Target, a DUF3850 domain-containing protein from Eubacteriales (possibly a single domain of it): MKLHELKILPKFYEKVTSGEKRFEIRKDDRHFKVGDLIRLSEFDNDYTGRDCLFEIIYKLDGGNYGLEKGYCILSIKPYRTDTYLGLTR

Starting design, a 94-residue minibinder: GLSPEVEAEIKAIVDEGMREFAEEYEEDIDIEDEELARKLAAVYKAKTLDEMFKKINEFGFSPDEEQEALDRLSTRFFSRAGPRLEKYLAALNQ

Co-folded model of the target and the binder:
Amino acid sequence: MKLHELKILPKFYEKVTSGEKRFEIRKDDRHFKVGDLIRLSEFDNDYTGRDCLFEIIYKLDGGNYGLEKGYCILSIKPYRTDTYLGLTR
Amino acid sequence: GLSPEVEAEIKAIVDEGMREFAEEYEEDIDIEDEELARKLAAVYKAKTLDEMFKKINEFGFSPDEEQEALDRLSTRFFSRAGPRLEKYLAALNQ
């Protein structure tokens, strides 16, 4: 189980914490795997101090579904309790 | 490892999401850089993921610009199709 540290703009941070944004589309340059964790840290020219933790529950590899090779679609779920989705720091 | 039937269903859900995104895109792009704004508008009007990535590759976005476009896409693209995809994938994992 690896922890991947990623940045996210405030407008998308709100969407992922609300549960509206349930998937990430990313370049597969970190060798994401099912069961790994993602820490999405809110960043707007600097870190705002907010972040949230998610688990990768599915990975769809590029080269399929119209998704370019070298990219992936990651299905994510909240990891532990958090302030908005039951996740806690 | 997914079966052809499962892969076809996933593609159908993804294609539905792209069509819905293209039909619902009416937001003004609030970016002061007029050239970048035009490039993003062209990307968001693509009707398939293939077309979208073709434009991204042609325009040569920086890594941060590319990721912002992908976040816009995944937020809006999956806003309606995402719950369906999540339920489908969850059922497969039982």
């Amino acid at each position: 189980m690896k922890l991947h540290e990623l940045k996210i703009l405030p407008k998308f941070y709100e969407k992922v914490t609300s549960g509206e944004k349930r998937f990430e589309i990313r370049k597969d340059d970190r060798h994401f795997k099912v069961g790994d964790l993602i820490r999405l840290s809110e960043f707007d020219n600097d870190y705002t101090g907010r972040d949230c933790l998610f688990e990768i529950i599915y990975k769809l590899d590029g080269g399929n579904y119209g998704l370019e090779k070298g990219y992936c679609i990651l299905s994510i779920k909240p990891y532990r309790t958090d302030t908005y989705l039951g996740l806690t720091r | 490892g997914l079966s052809p039937e499962v892969e076809a269903e996933i593609k159908a859900i993804v294609d539905e999401g792209m069509r819905e995104f293209a039909e619902e895109y009416e937001e003004d792009i609030d970016i002061e850089d007029e050239e970048l704004a035009r490039k993003l508008a062209a990307v968001y009007k693509a009707k398939t993921l293939d077309e979208m990535f073709k434009k991204i590759n042609e325009f040569g976005f920086s890594p941060d610009e590319e990721q912002e476009a992908l976040d816009r896409l995944s937020t809006r693209f999956f806003s309606r199709a995402g719950p369906r995809l999540e339920k489908y994938l969850a059922a497969l994992n039982q």

The site centres on nonpolar side chains from the target's strands: Phe23, Ile25, Tyr58, Leu60, Tyr71 and Ile73. The binder's long helix 4 runs across them and also meets a charged region that includes target Lys11, Lys21, Arg22 and Arg26. Binder helices 1 and 3 engage the target loop from Tyr65 to Glu68.

All structures and outcomes here are computed predictions, with no experiment behind them. Each variant is built on and compared with the reference, meaning the best design so far, and its swaps carry forward only if it ranks better.

## Variant 1: V14L

Val14, in binder helix 1, only grazes target Tyr65. With leucine there, the design ranks better and becomes the reference. Leu14 rests against Tyr65 and also reaches target Ile73, so the longer side chain probably fills nonpolar space that valine leaves open.

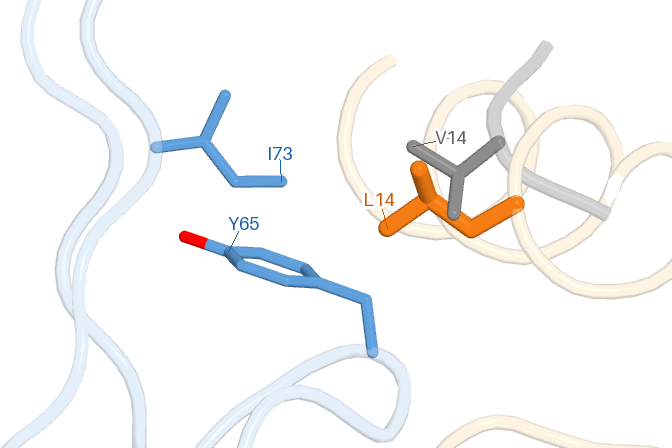
V14L beside target Tyr65 and Ile73, with the old side chain in gray, the new one in orange and target residues in blue. Each close-up shows one of several predicted models, with close polar atoms joined by dashes; the text follows the consensus of the predictions, so the two can differ.

## Variant 2: T75W

Thr75, in binder helix 4, lies against target Phe12, Lys15 and Lys21. The tryptophan variant ranks worse. Trp75 keeps those neighbours and adds target Glu20, but a bulky ring may be a poor match for this mostly charged patch, whose side chains favor exposure to water.

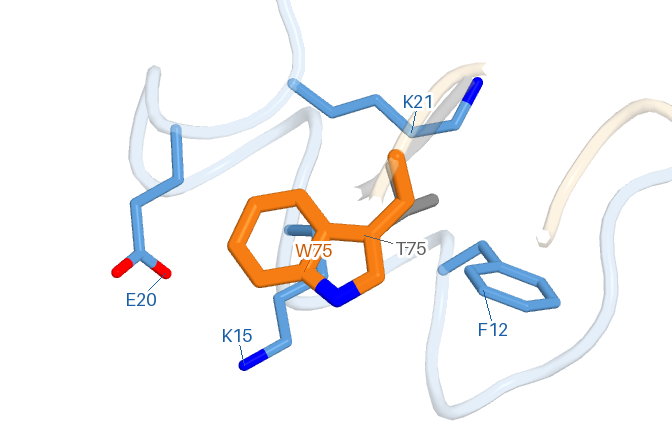
T75W with target Phe12, Lys15, Glu20 and Lys21.

## Variant 3: F53N+F78I

Binder Phe53, in helix 3, contacts target Leu67, Glu68 and Tyr71, while binder Phe78, in helix 4, covers target Phe23, Ile25 and Ile73. Replacing both rings gives a design that ranks worse.

Asn53 hydrogen-bonds to the backbone of target Gly66 but loses Tyr71, and Ile78 leaves the nonpolar cluster for target Glu20 and Lys21. Lost hydrophobic contact is a likely cause, though the cost cannot be divided between the swaps.

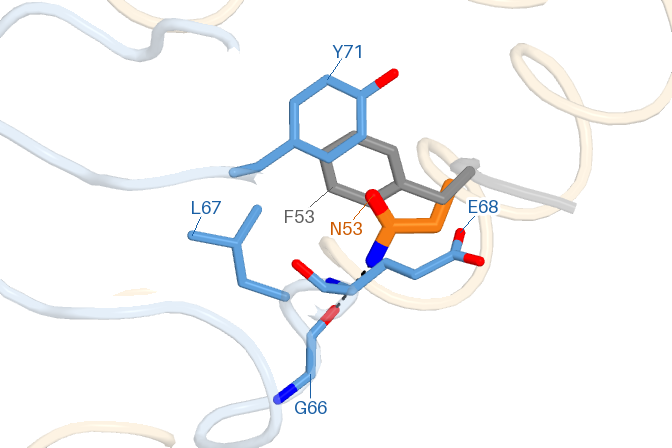
F53N with target Gly66, Leu67, Glu68 and Tyr71.

## Variant 4: I10L

In binder helix 1, Ile10 touches target Leu60 and Tyr65. Leucine ranks about the same, so the reference keeps isoleucine. The new side chain has the same partners, which suggests that this spot accepts either branching pattern.

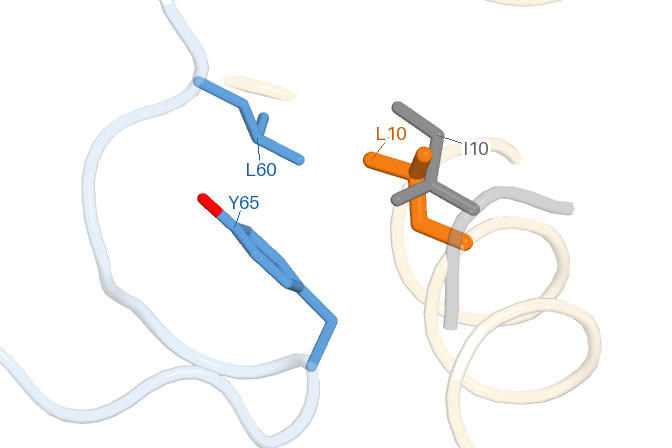
I10L with target Leu60 and Tyr65.

## Variant 5: F78L

This swap replaces the binder ring that sits on target Phe23, Ile25 and Ile73. The ranking is essentially unchanged, and Phe78 stays. Leu78 holds Phe23 and Ile25 without reaching Ile73. Among shifts elsewhere, binder Glu7 gains a hydrogen bond to target Asn64 and binder Leu14 loses target Tyr65. An aromatic ring seems dispensable at position 78 if the replacement remains on the nonpolar cluster.

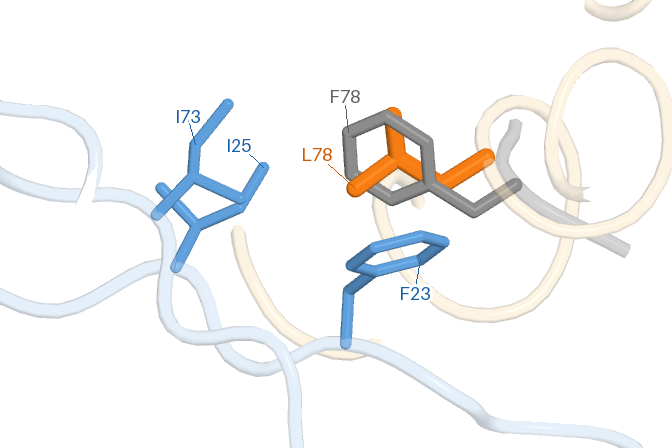
F78L with target Phe23, Ile25 and Ile73.

## Variant 6: L85K

Leu85, further along binder helix 4, leans on target Phe23. With lysine in its place, the design ranks far worse. Lys85 finds no lasting partner, and a new contact between binder Leu92 and target Tyr58 does not compensate. The swap probably both uncovers Phe23 and brings an unpaired charge close to the nonpolar core of the site.

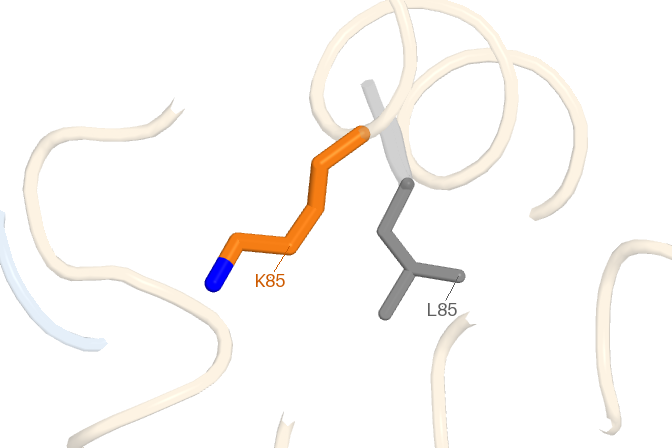
L85K, with the old binder laid onto the new pose and no target residue near enough to be drawn.

## Variant 7: D30M+Q67E

Asp30, in a binder loop, forms a salt bridge with target Lys11. Binder Gln67, in helix 4, hydrogen-bonds to the backbone of target Ile25 and lies along Arg26. Together the swaps rank worse.

Met30 has no stable target contact. Glu67 and binder Asp71 both pair with Arg26, but the bond from position 67 to the backbone disappears, possibly because glutamate lacks glutamine's donor group. That loss or the broken Lys11 bridge could outweigh the new charge pairs.

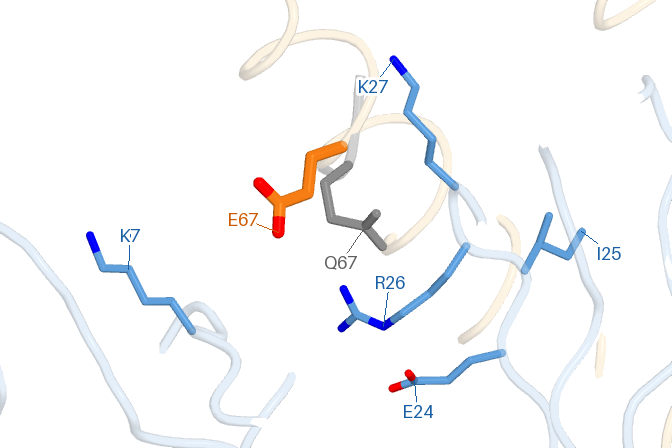
Q67E with target Lys7, Glu24, Ile25, Arg26 and Lys27.

## Variant 8: N57K+Q67Y

Asn57, in binder helix 3, hydrogen-bonds to target Glu68, and binder Gln67 engages target Arg26 and the Ile25 backbone. This variant ranks worse than the reference.

Lys57 makes a salt bridge with Glu68, while Tyr67 hydrogen-bonds to Arg26 and the backbone of target Lys7. However, position 67 gives up its bond to Ile25, and binder Glu68 and Asp71 lose target Leu9 and Phe12, respectively. The larger ring may unsettle this part of helix 4, but neither swap is tested alone.

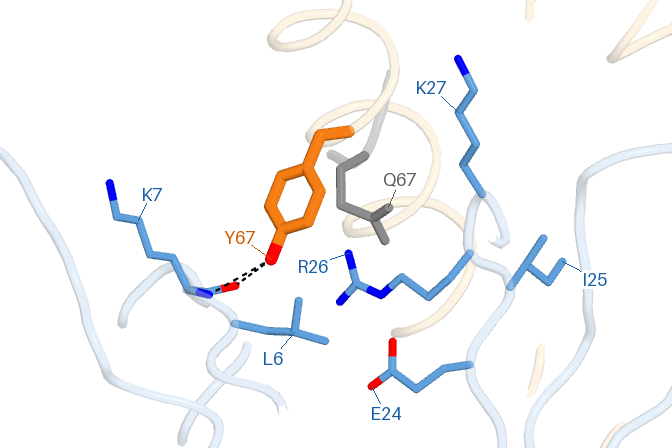
Q67Y with target Leu6, Lys7 and the stretch from Glu24 to Lys27.

## Variant 9: L73Y+L85V

Both leucines belong to binder helix 4, where Leu73 brushes target Ile25 and Leu85 meets target Phe23. The result ranks worse. Neither Tyr73 nor Val85 keeps a steady hold on the target, and the backbone hydrogen bond between binder Asp50 and target Gly66 is lost too. Valine may be too short to reach Phe23, which would agree with L85K, although the tyrosine could contribute.

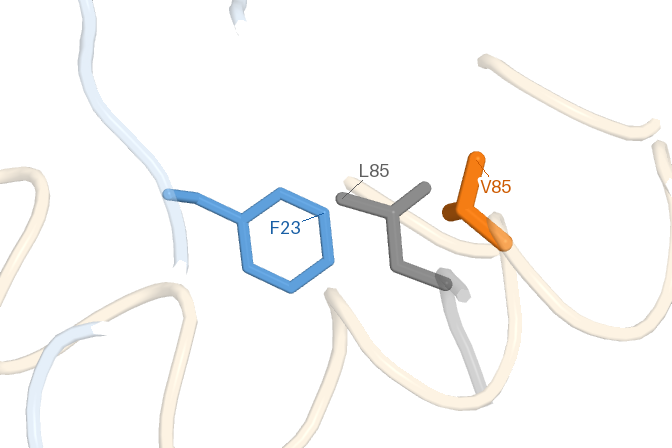
L85V with target Phe23.

## Variant 10: L89I

Near the end of binder helix 4, Leu89 contacts target Tyr58 and Leu60. Isoleucine ranks about level with the reference and is not kept. Ile89 retains both partners and adds target Phe23, so rearranging the same nonpolar bulk apparently gains little.

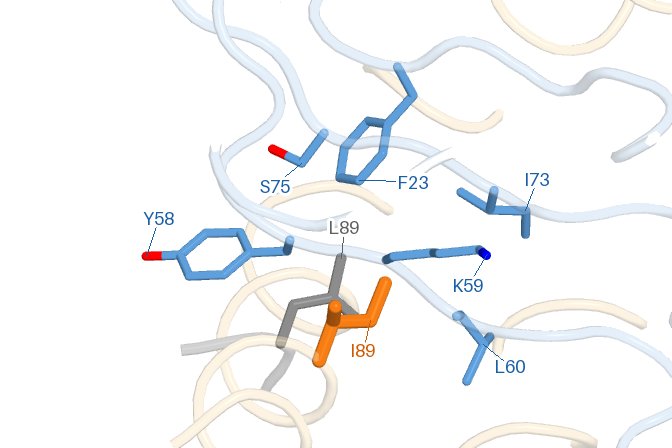
L89I with nearby target residues, including Phe23, Tyr58 and Leu60.

## Variant 11: F78K

Lysine replaces binder Phe78, which covers target Phe23, Ile25 and Ile73. The design ranks far worse. Lys78 turns to target Glu20 and Lys21 and forms a salt bridge with the glutamate. That bridge is probably a poor exchange for burying the nonpolar cluster, which leucine largely still does in F78L.

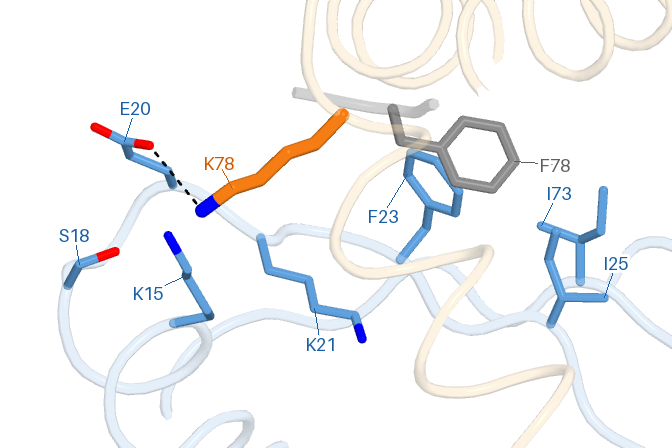
F78K with nearby target residues, including Glu20, Lys21, Phe23, Ile25 and Ile73.

## Variant 12: F53R

Binder Phe53 sits against target Leu67, Glu68 and Tyr71. Arginine at this position ranks worse. Arg53 pairs with Glu68 and still touches Tyr71, but it loses Leu67. The nonpolar fit of the ring seems to be worth more than matching the nearby charge.

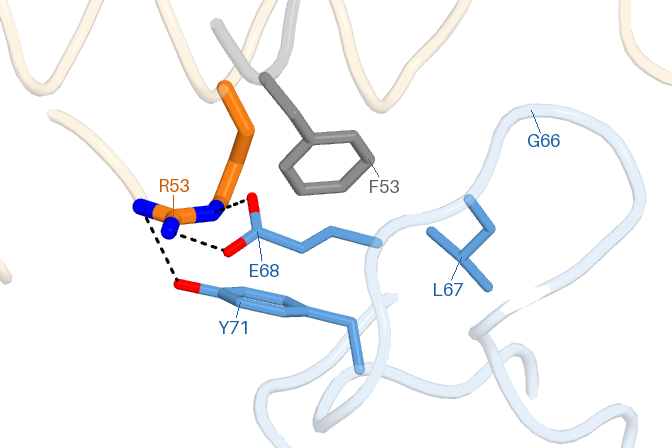
F53R with target Gly66, Leu67, Glu68 and Tyr71.

## Variant 13: F53G

Here the binder side chain facing target Leu67, Glu68 and Tyr71 is removed altogether. The variant ranks worse. Gly53 makes only a glancing contact with Glu68, and further away binder Leu14 and Asn93 lose target Ile73 and Tyr58, respectively. The missing ring is the simplest explanation, and glycine may also loosen helix 3.

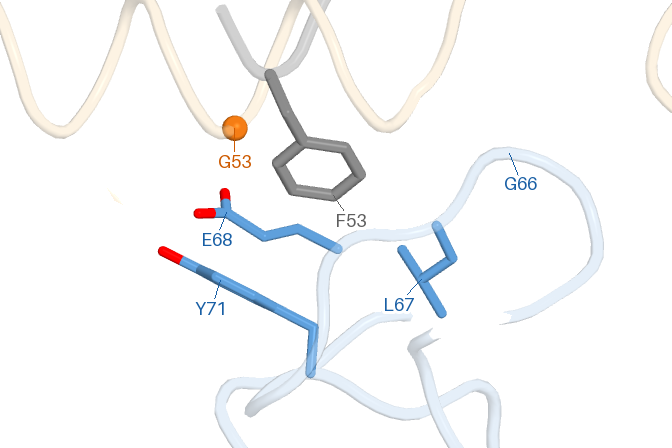
F53G with target Gly66, Leu67, Glu68 and Tyr71.

## Variant 14: D71Q+F78Y

Asp71, in binder helix 4, touches target Phe12 and bridges to Lys21, while lying near the like charge of Glu24. Binder Phe78 occupies the cluster of target Phe23, Ile25 and Ile73. In combination, these swaps rank worse.

Gln71 contacts target Ile8 and Phe12, shedding both the repulsion and the salt bridge. Tyr78 moves off the cluster to target Glu20 and Arg22, perhaps because its hydroxyl is costly to bury. Either change could account for the result.

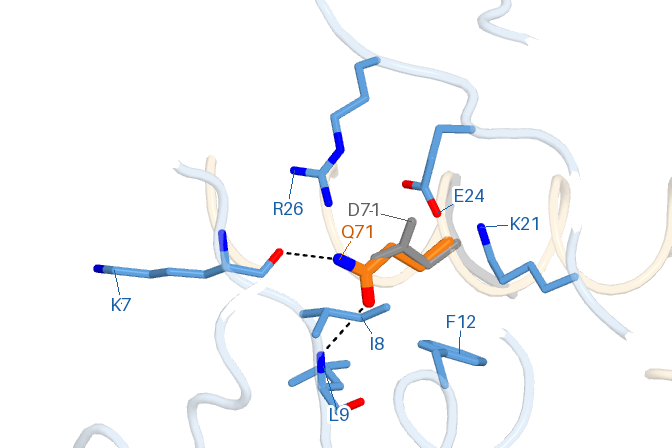
D71Q with nearby target residues, including Ile8, Phe12, Lys21 and Glu24.

## Variant 15: L89M+N93H

At the end of binder helix 4, Leu89 rests on target Tyr58 and Leu60, and binder Asn93 also touches Tyr58. The pair ranks better and joins V14L in the new reference.

Met89 keeps the leucine's partners and extends to target Lys59 and Ile73. His93 lies against target Val34 and Tyr58 and hydrogen-bonds to the Lys59 backbone. Binder Glu86 also gains a hydrogen bond to target Ser75. A flexible nonpolar chain and a polar ring plausibly seat the helix end more fully, though neither swap can be credited alone.

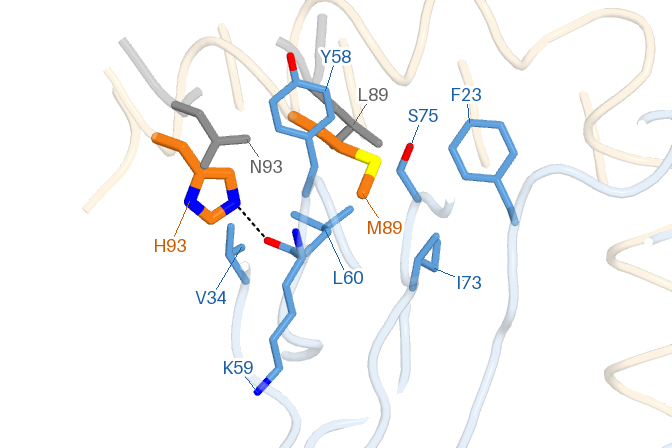
L89M+N93H with nearby target residues, including Val34, Tyr58, Lys59, Leu60 and Ile73.

## Variant 16: D50A

Asp50, in binder helix 3, sits against target Gly66, and their backbones share a hydrogen bond. Alanine ranks better, so the reference takes on this swap as well.

Ala50 preserves both interactions. Binder Leu49 now contacts target Gly66 and Leu67, and binder Leu85 settles on target Phe23, although binder Asp30 loses its bridge to target Lys11. The likely benefit is the removal of a charge with no partner on the target, letting a small, helix-favoring residue sit against the loop.

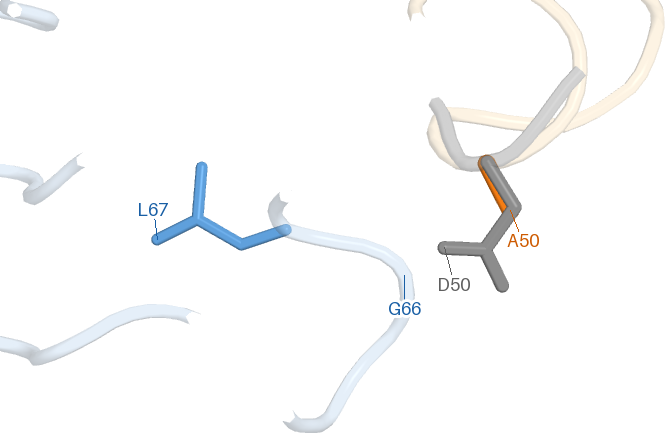
D50A with target Gly66 and Leu67.

## Variant 17: P63E+S79G

Pro63 and Ser79 lie in binder helix 4, and neither has a persistent target contact. With both swapped, the design ranks worse. The new residues also stay clear of the target, so direct contacts do not explain the outcome. Losses appear elsewhere, including the salt bridge from binder Asp28 to target Lys11. A mid-helix glycine might weaken the scaffold, but its effect is not separated from that of Glu63.

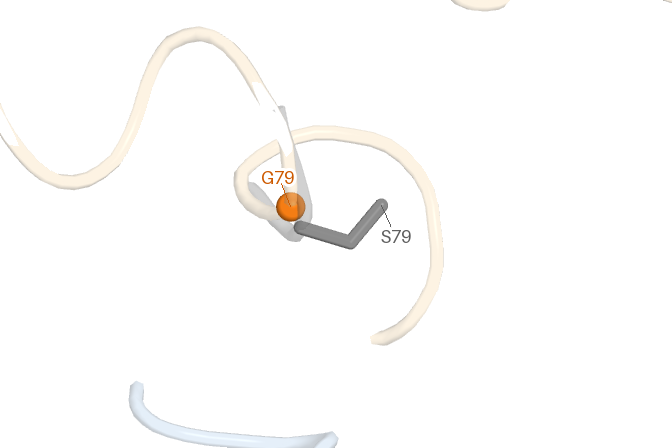
S79G, with no target residue near enough to be drawn.

## Variant 18: S74A

Ser74, in binder helix 4, hydrogen-bonds to target Lys21 and touches Ile25. Without the hydroxyl, the variant ranks worse. Ala74 still meets Ile25 but cannot bond to Lys21, and binder Ala50 fits less closely against target Gly66. The lost hydrogen bond probably matters more than the nonpolar contacts gained by binder Leu73 and Leu85.

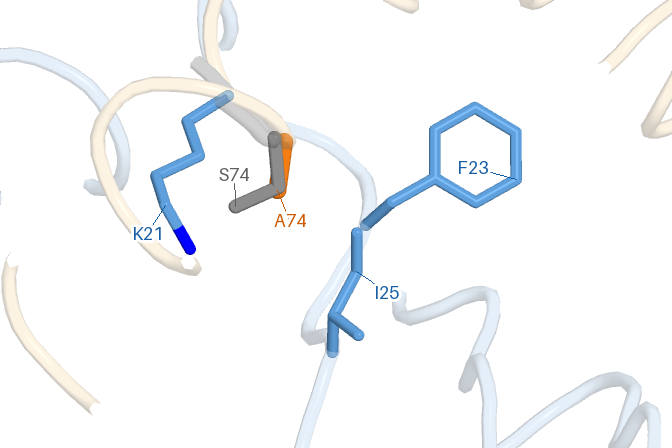
S74A with target Lys21, Phe23 and Ile25.

## The resulting design

The best design is variant 16, which carries V14L+D50A+L89M+N93H. It ranks far better than the starting design, and its interface is predicted with confidence.

Its sequence: GLSPEVEAEIKAILDEGMREFAEEYEEDIDIEDEELARKLAAVYKAKTLAEMFKKINEFGFSPDEEQEALDRLSTRFFSRAGPRLEKYMAALHQ

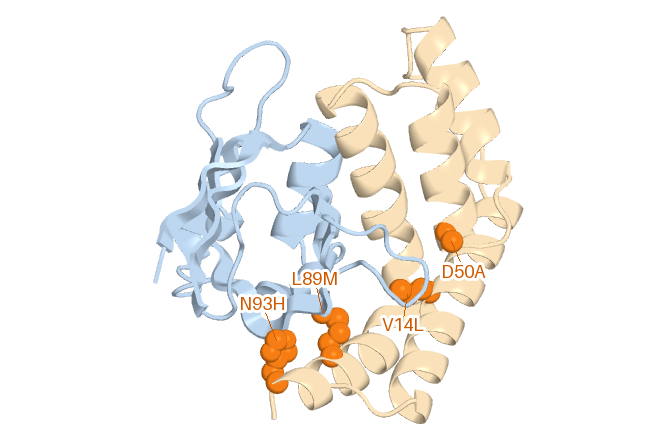
The final complex, with the target in pale blue, the binder in pale orange and the side chains that differ from the start as orange spheres.

## What this target wants

The predictions favor nonpolar cover over the target's strands and adjoining loop, carried by binder positions 53, 78 and 85. Position 78 takes phenylalanine or leucine over target Phe23 and Ile25, position 85 does best with leucine against Phe23, and position 53 prefers phenylalanine against target Leu67 and Tyr71.

Around that core, the models reward extra reach at selected binder positions: leucine at 14, toward target Ile73, and methionine at 89 together with histidine at 93, around target Tyr58. Alanine is favored over aspartate at 50, where the backbone supplies the hydrogen bond. Exchanging leucine and isoleucine at 10 or 89 makes little difference. Among polar binder residues, Ser74 is worth keeping, probably for its bond to target Lys21. Gln67 and Asp71 also look worth keeping, though that evidence comes only from paired swaps.

The predictions most strongly disfavor lysine at binder position 78 or 85, and also go against tryptophan at 75 and arginine or glycine at 53. In these models, a new salt bridge does not repay the loss of a well-placed hydrophobic side chain.